The target is a helix-turn-helix transcriptional regulator from Bifidobacteriaceae.

Target sequence: MTTATISPKVAAQAESVSLQDIVTRNMKVAMTLRNVKQKDLANALGVDRSSISQKMTRRVAWSLEDIEKASDFFHVKPEALVAGHGFEPWTSGL

Starting design, an 87-residue minibinder: SGAEAARNLLAAKKVYARLPKYRSTLSLDDVLRMYKRISRASASGSELRASEAMASIQRTPVRRFGLSKREAMEIIVEILSVLIEQD

Computed backbone of the complex, before any changes:
């Protein structure tokens, strides 16, 4: 089986923001666009408000379940919340 | 109102404190103006106005302060972070 040589030429991705940073940024943008409060997002995700605060400060990661529930709440596809290159809410007007 | 003005100033100070990299470029008053613009647009309940406010701020640092688009994004994200924390 393949532990075939994965040459570790880490692409420009090693210099980019992490996926968790991208999701956190997209959540903040979506909340601001919809004037959503942390308690409202917490209710939508079925978590405590403190859990949302920890995710927003990057102390705790967003789960796949979080992303799916948030996408339903904001009425966007889940891809919109993880996209760092093809979908950013505020760039459509540029 | 005096209470709203005090809240905005406190929030702008928090944002400014999180942007030491930009202290020689931006004044506290610049940050306060940007914070108020996003805050009022968000509070209007209009997604279009909130999107336009963020887009306008992103363009203004590039023109006025000579900042890159990425640097403007960093500033906007810190504004959003403080705005969200005011819940």
């Amino acid at each position: 089986m393949t532990t075939a040589t994965i040459s570790p030429k880490v692409a420009a991705q090693a210099e980019s923001v992490s996926l968790q940073d991208i999701v956190t940024r997209n959540m903040k943008v979506a909340m601001t666009l919809r004037n959503v409060k942390q308690k409202d997002l917490a209710n939508a995700l079925g978590v405590d408000r403190s859990s949302i605060s920890q995710k927003m400060t990057r102390r705790v990661a967003w789960s796949l379940e979080d992303i799916e529930k948030a996408s339903d709440f904001f009425h966007v596809k889940p891809e919109a919340l993880v996209a760092g290159h093809g979908f950013e809410p505020w760039t459509s007007g540029l | 109102s005096g209470a709203e003005a005090a809240r905005n100033l406190l929030a702008a100070k928090k944002v400014y404190a999180r942007l030491p990299k930009y202290r020689s470029t931006l004044s506290l008053d610049d940050v306060l103006r940007m914070y108020k613009r996003i805050s009022r647009a968000s509070a209007s309940g209009s997604e279009l106005r909130a999107s336009e406010a963020m887009a306008s701020i992103q363009r203004t640092p590039v023109r006025r302060f000579g900042l890159s688009k990425r640097e403007a994004m960093e500033i906007i994200v810190e504004i959003l972070s403080v705005l969200i924390e005011q819940d």

The target's site spans a helix bearing Arg25, Lys28, Val29, Thr32, Leu33 and Arg34, the residues just beyond it, and a loop around Trp90. Every structure and binding verdict here comes from computation, with no experiment behind it. The starting design serves as the first running best.

## Trial 1

What do p.Ser42Asp and p.Ile84Val do together? They are predicted to impair binding severely. Binder Ser42 normally hydrogen-bonds to the target's Thr32 backbone, while binder Ile84 rests against target Lys28, Met31 and Gln38. The variant cannot be placed reliably, and neither edit can be blamed alone.

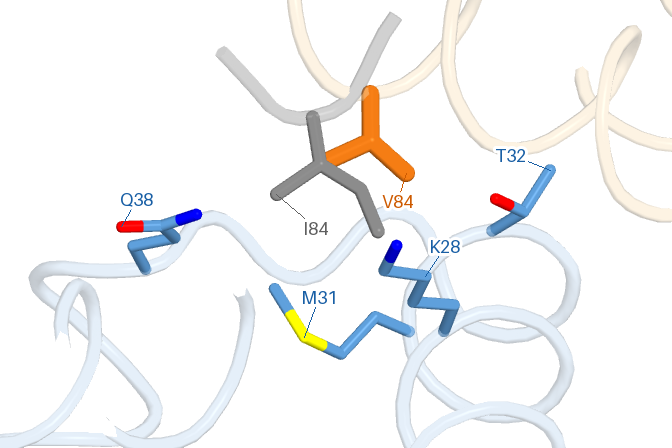
Edit p.Ile84Val, with the old side chain gray, the new one orange, and target Lys28, Met31, Thr32 and Gln38 blue. Here and below, any dashes link polar atoms that lie close in one sampled model; the text goes by what most predictions agree on, which may be fewer bonds.

## Trial 2

How does p.Leu80Ala, in helix 4, fare? It is predicted to improve binding and joins the running best. Leucine touches target Lys28, Val29 and Thr32, whereas alanine reaches only Lys28. Binder Met54 picks up the other two, suggesting that the smaller residue lets helix 3 settle against the target.

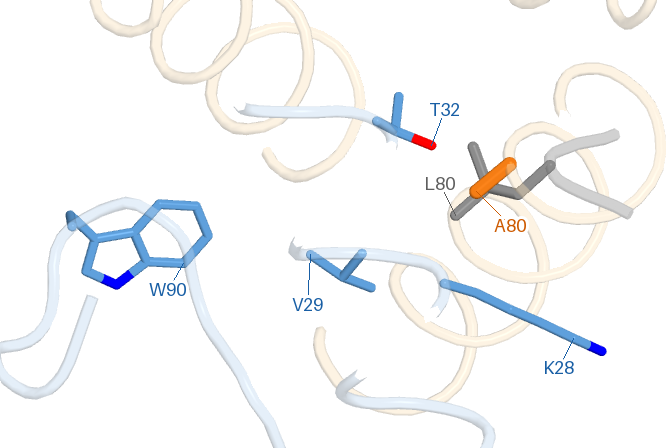
Edit p.Leu80Ala beside target Lys28, Val29, Thr32 and Trp90.

## Trial 3

What follows from p.Ala43Leu, in helix 2? The variant is expected to be a weaker binder. Alanine grazes target Asn35, while leucine meets target Leu33 in a shifted pose. Binder Ser42 and Met54 lose packing against target Thr32 and Val29, respectively, so the added bulk may displace useful contacts.

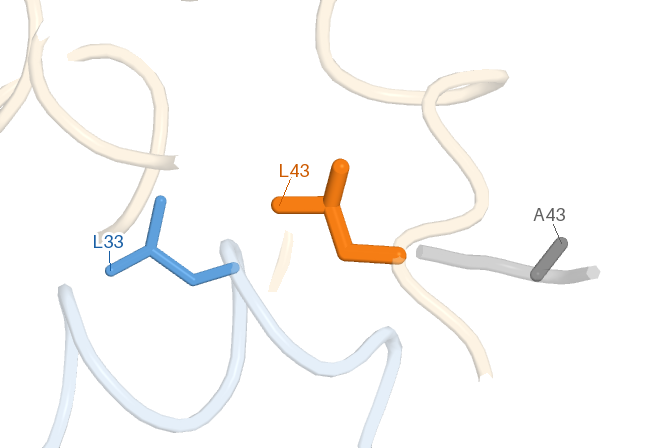
Edit p.Ala43Leu near target Leu33, with the old binder overlaid on the new pose.

## Trial 4

How does p.Ser81Gln, in helix 4, compare? The variant is less likely to bind, by the model. Both side chains touch and hydrogen-bond to target Lys28. Elsewhere, binder Ala55 and Gln58 lose target Trp90, which may outweigh a new salt bridge from binder Arg70 to target Glu15.

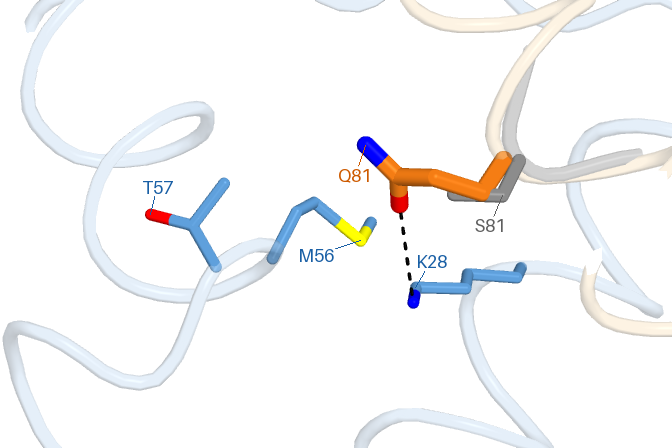
Edit p.Ser81Gln with target Lys28, Met56 and Thr57.

## Trial 5

What comes of pairing p.Ile57Val with p.Gln58Ala in helix 3? The result is expected to be a stronger binder, and both edits enter the running best. Position 57 has no lasting target contact either way, and position 58 keeps touching target Trp90. Binder Met73 gains contact with target Arg25, and the binder's Glu85 backbone hydrogen-bonds to target Arg49. The benefit may be indirect and cannot be assigned to either edit.

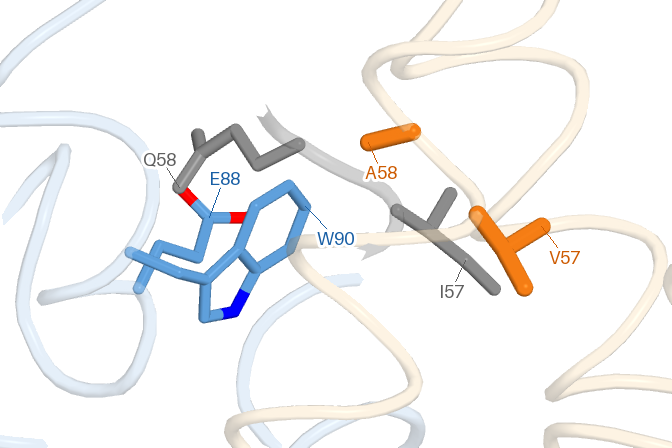
Edits p.Gln58Ala and p.Ile57Val with target Glu88 and Trp90.

## Trial 6

What about p.Met73His with p.Ala80Glu, both in helix 4? The pair is predicted to impair binding greatly, leaving no trustworthy pose. Binder Met73 ordinarily lies against target Arg25, Glu88 and Trp90, and binder Ala80 against target Lys28. Polar replacements may suit these packing roles poorly, though their effects cannot be separated.

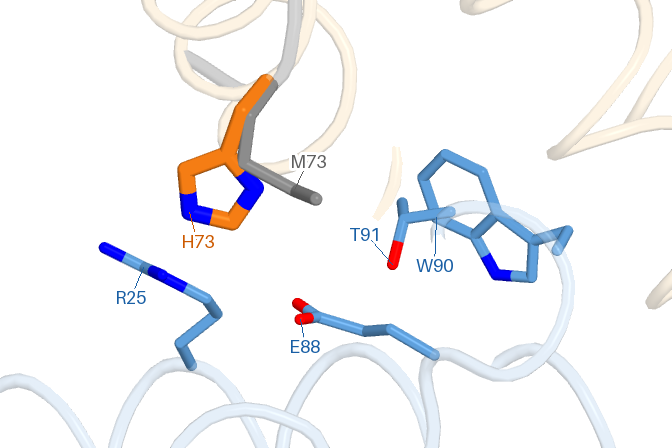
Edit p.Met73His overlaid on the earlier pose, with target Arg25, Glu88, Trp90 and Thr91.

## Trial 7

What does p.Ser42His do in helix 2? It makes the design far less likely to bind, by the model. Histidine keeps serine's hydrogen bonds to the target's Thr32 backbone and Asn35, and adds packing against Asn35. The binder's Leu83 backbone loses its bond to target Lys37, but the contacts hardly explain so large a drop.

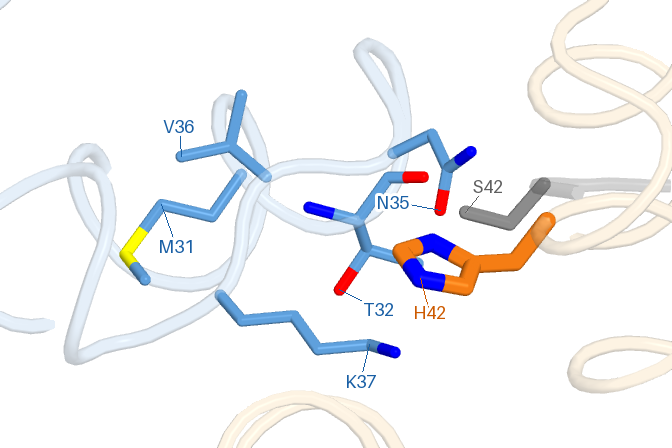
Edit p.Ser42His amid target Thr32, Asn35 and Lys37.

## Trial 8

And when p.Ser42His comes with p.Asp87Gln, at the binder's tip? This variant is expected to be a much weaker binder than the running best. Histidine behaves as before. Glutamine trades the salt bridge with target Arg49 for a backbone hydrogen bond and engages target Lys37. Since p.Ser42His fares very poorly alone, glutamine's contribution is unclear.

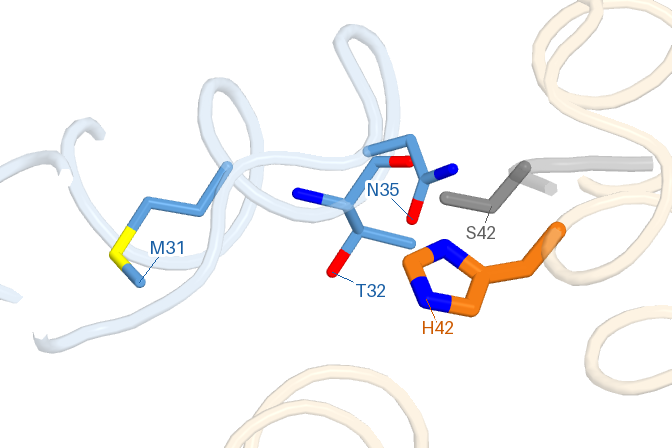
Edit p.Ser42His beside target Met31, Thr32 and Asn35.

## Trial 9

How does p.Ile38Val, in helix 2, turn out? It is predicted to impair binding. Both residues only brush target Thr32, yet binder Met73 loses target Arg25, and the backbones of binder Leu83 and Ile84 lose hydrogen bonds to target Lys37 and Gln38. Isoleucine may help hold the binder's helices in position.

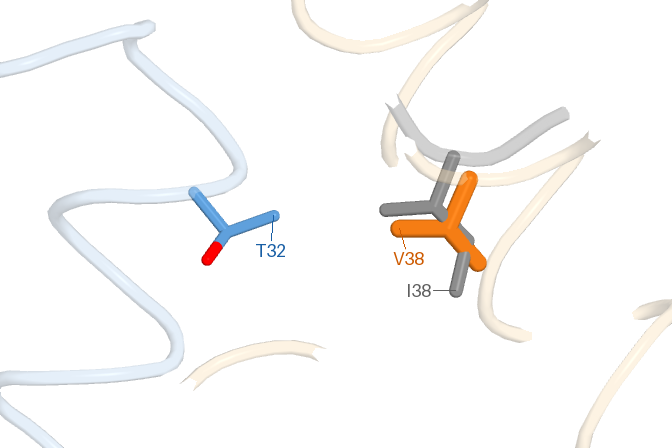
Edit p.Ile38Val near target Thr32.

## Trial 10

What is the effect of p.Val77Leu, in helix 4? Predicted binding is about unchanged, and the edit is not kept. Either hydrophobic side chain leans on target Arg25. Binder Ala80 loses contact with target Lys28, apparently at little cost.

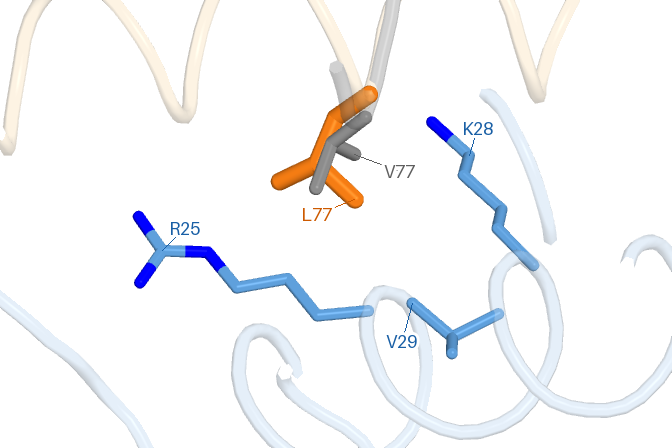
Edit p.Val77Leu with target Arg25, Lys28 and Val29.

## Trial 11

How does p.Val77Gln fare at the same spot? The variant is much less likely to bind, by the model. Glutamine still touches target Arg25, but binder Met73 no longer does, and the backbone bonds from binder Leu83 and Ile84 disappear despite new contacts nearby. Position 77 seems to prefer a nonpolar group, perhaps to cover arginine's hydrocarbon stem.

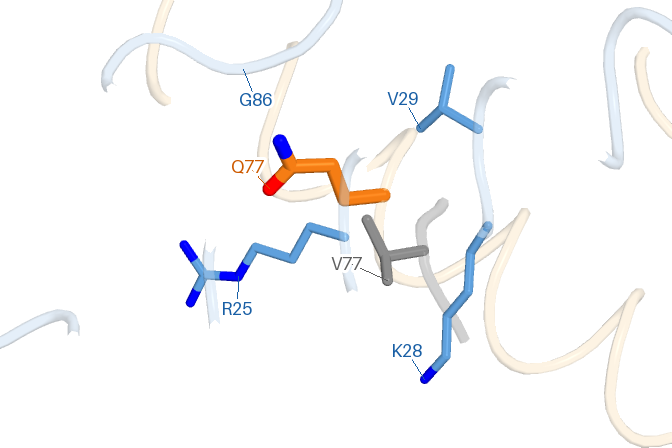
Edit p.Val77Gln with target Arg25, Lys28, Val29 and Gly86.

## Trial 12

What happens with p.Ser51Met, in helix 3? The variant is expected to bind about equally well, so serine stays. Serine skims target Leu33, Pro89 and Trp90, whereas methionine settles against Leu33 with no evident net benefit.

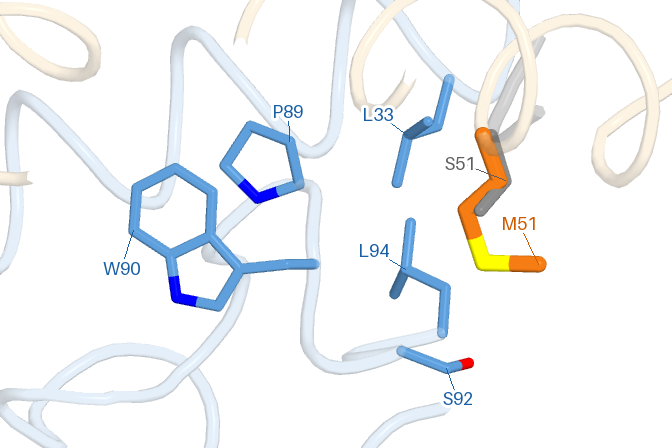
Edit p.Ser51Met near target Leu33, Pro89 and Trp90.

## Trial 13

Where does p.Glu47Val, in helix 3, lead? It is predicted to improve binding and is carried into the running best. Glutamate touches target Leu33 and forms a salt bridge with target Arg34, while valine keeps only Leu33. Binder Lys69 also gains target Phe87. Nonpolar packing may be worth more here than a charge pair competing with water.

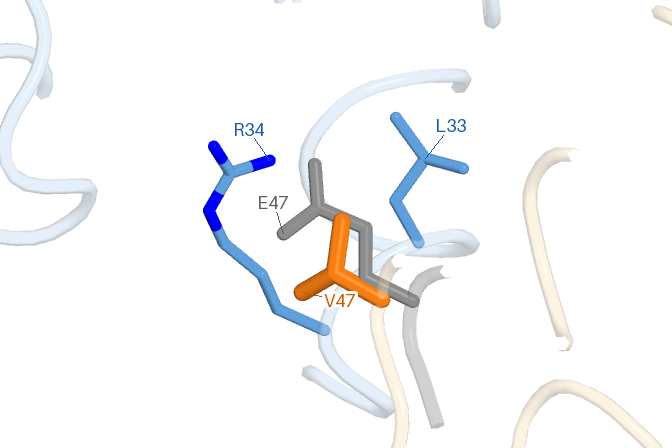
Edit p.Glu47Val beside target Leu33 and Arg34.

## Trial 14

What does p.Ser42Tyr bring? The variant is expected to be a weaker binder. Tyrosine spreads across target Thr32, Asn35, Val36 and Lys37, hydrogen-bonding to the backbone of Val36 instead of Thr32. The pose moves, and binder Val47 and Ala50 leave target Leu33. As with histidine, a ring may be too bulky here.

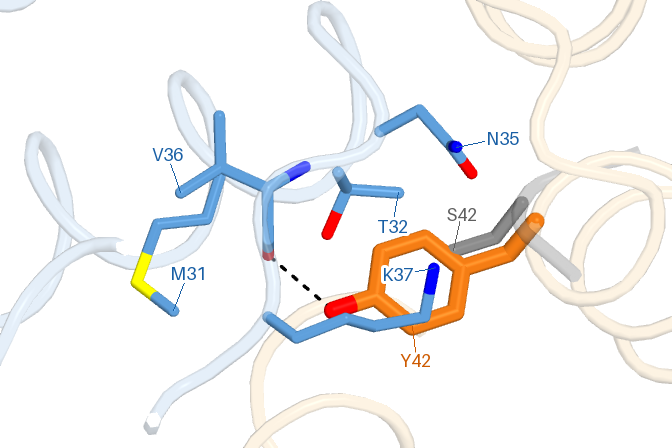
Edit p.Ser42Tyr with target Thr32, Asn35, Val36 and Lys37, the old binder overlaid on the new pose.

## Trial 15

How do p.Ile76Gly and p.Ser81Ile act together in helix 4? They are predicted to impair binding sharply, and no dependable pose emerges. Glycine removes a side chain that touches target Trp90 and may loosen the helix, while isoleucine cannot supply serine's hydrogen bond to target Lys28. Either or both could be responsible.

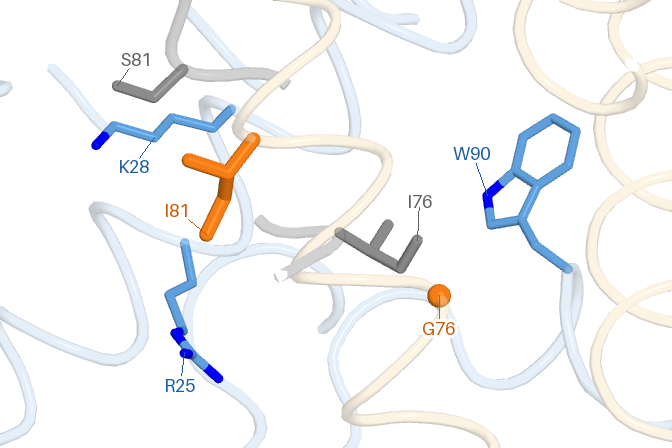
Edits p.Ser81Ile and p.Ile76Gly with target Arg25, Lys28 and Trp90.

## Trial 16

What results from p.Ser51Met plus p.Met73Arg? The design is far less likely to bind, by the model, and its placement is uncertain. In the running best, binder Ser51 now hydrogen-bonds to the target's Trp90 backbone, and binder Met73 nestles among target Arg25, Phe87, Pro89 and Trp90. A positive charge beside Arg25 is the likelier cause, although p.Ser51Met is known to be neutral only in an earlier design lacking that bond.

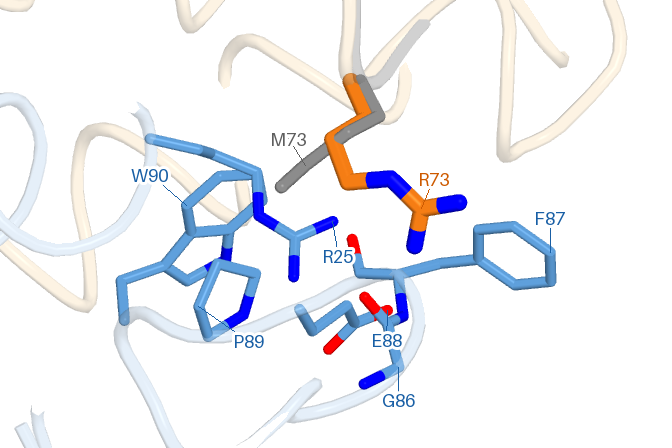
Edit p.Met73Arg overlaid on the earlier pose, with target Arg25, Phe87, Pro89 and Trp90.

## The overall best

The best design carries p.Glu47Val, p.Ile57Val, p.Gln58Ala and p.Leu80Ala. It has a confidently modelled interface and is expected to be a much stronger binder than the starting design.

Its sequence: SGAEAARNLLAAKKVYARLPKYRSTLSLDDVLRMYKRISRASASGSVLRASEAMASVARTPVRRFGLSKREAMEIIVEIASVLIEQD

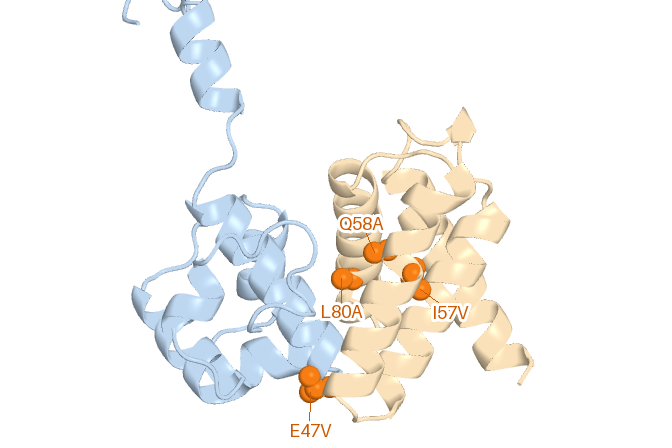
The whole final complex, with the target pale blue, the binder pale orange and side chains that differ from the start as orange spheres.

## What this target wants

The predictions favor a nonpolar face on binder helices 3 and 4. Binder Val47 and Ala50 cover target Leu33, while binder Met54, Ala58, Met73 and Ile76 gather around target Trp90. Binder position 77 suits valine or leucine against target Arg25, and position 80 does better with alanine than leucine.

Around this face, the favored design keeps small hydrogen-bonding residues: binder Ser42 at the target's Thr32 backbone and binder Ser81 at target Lys28. Binder Ile84 anchors the end of helix 4 against target Met31 and Gln38, and binder Asp87 pairs with target Arg49.

In the binder, the predictions argue against rings at 42, leucine at 43, glutamine at 77 or 81, and trimming Ile38. Polar or charged residues at 73 and 80 and glycine at 76 also look risky, though that evidence comes only from paired edits.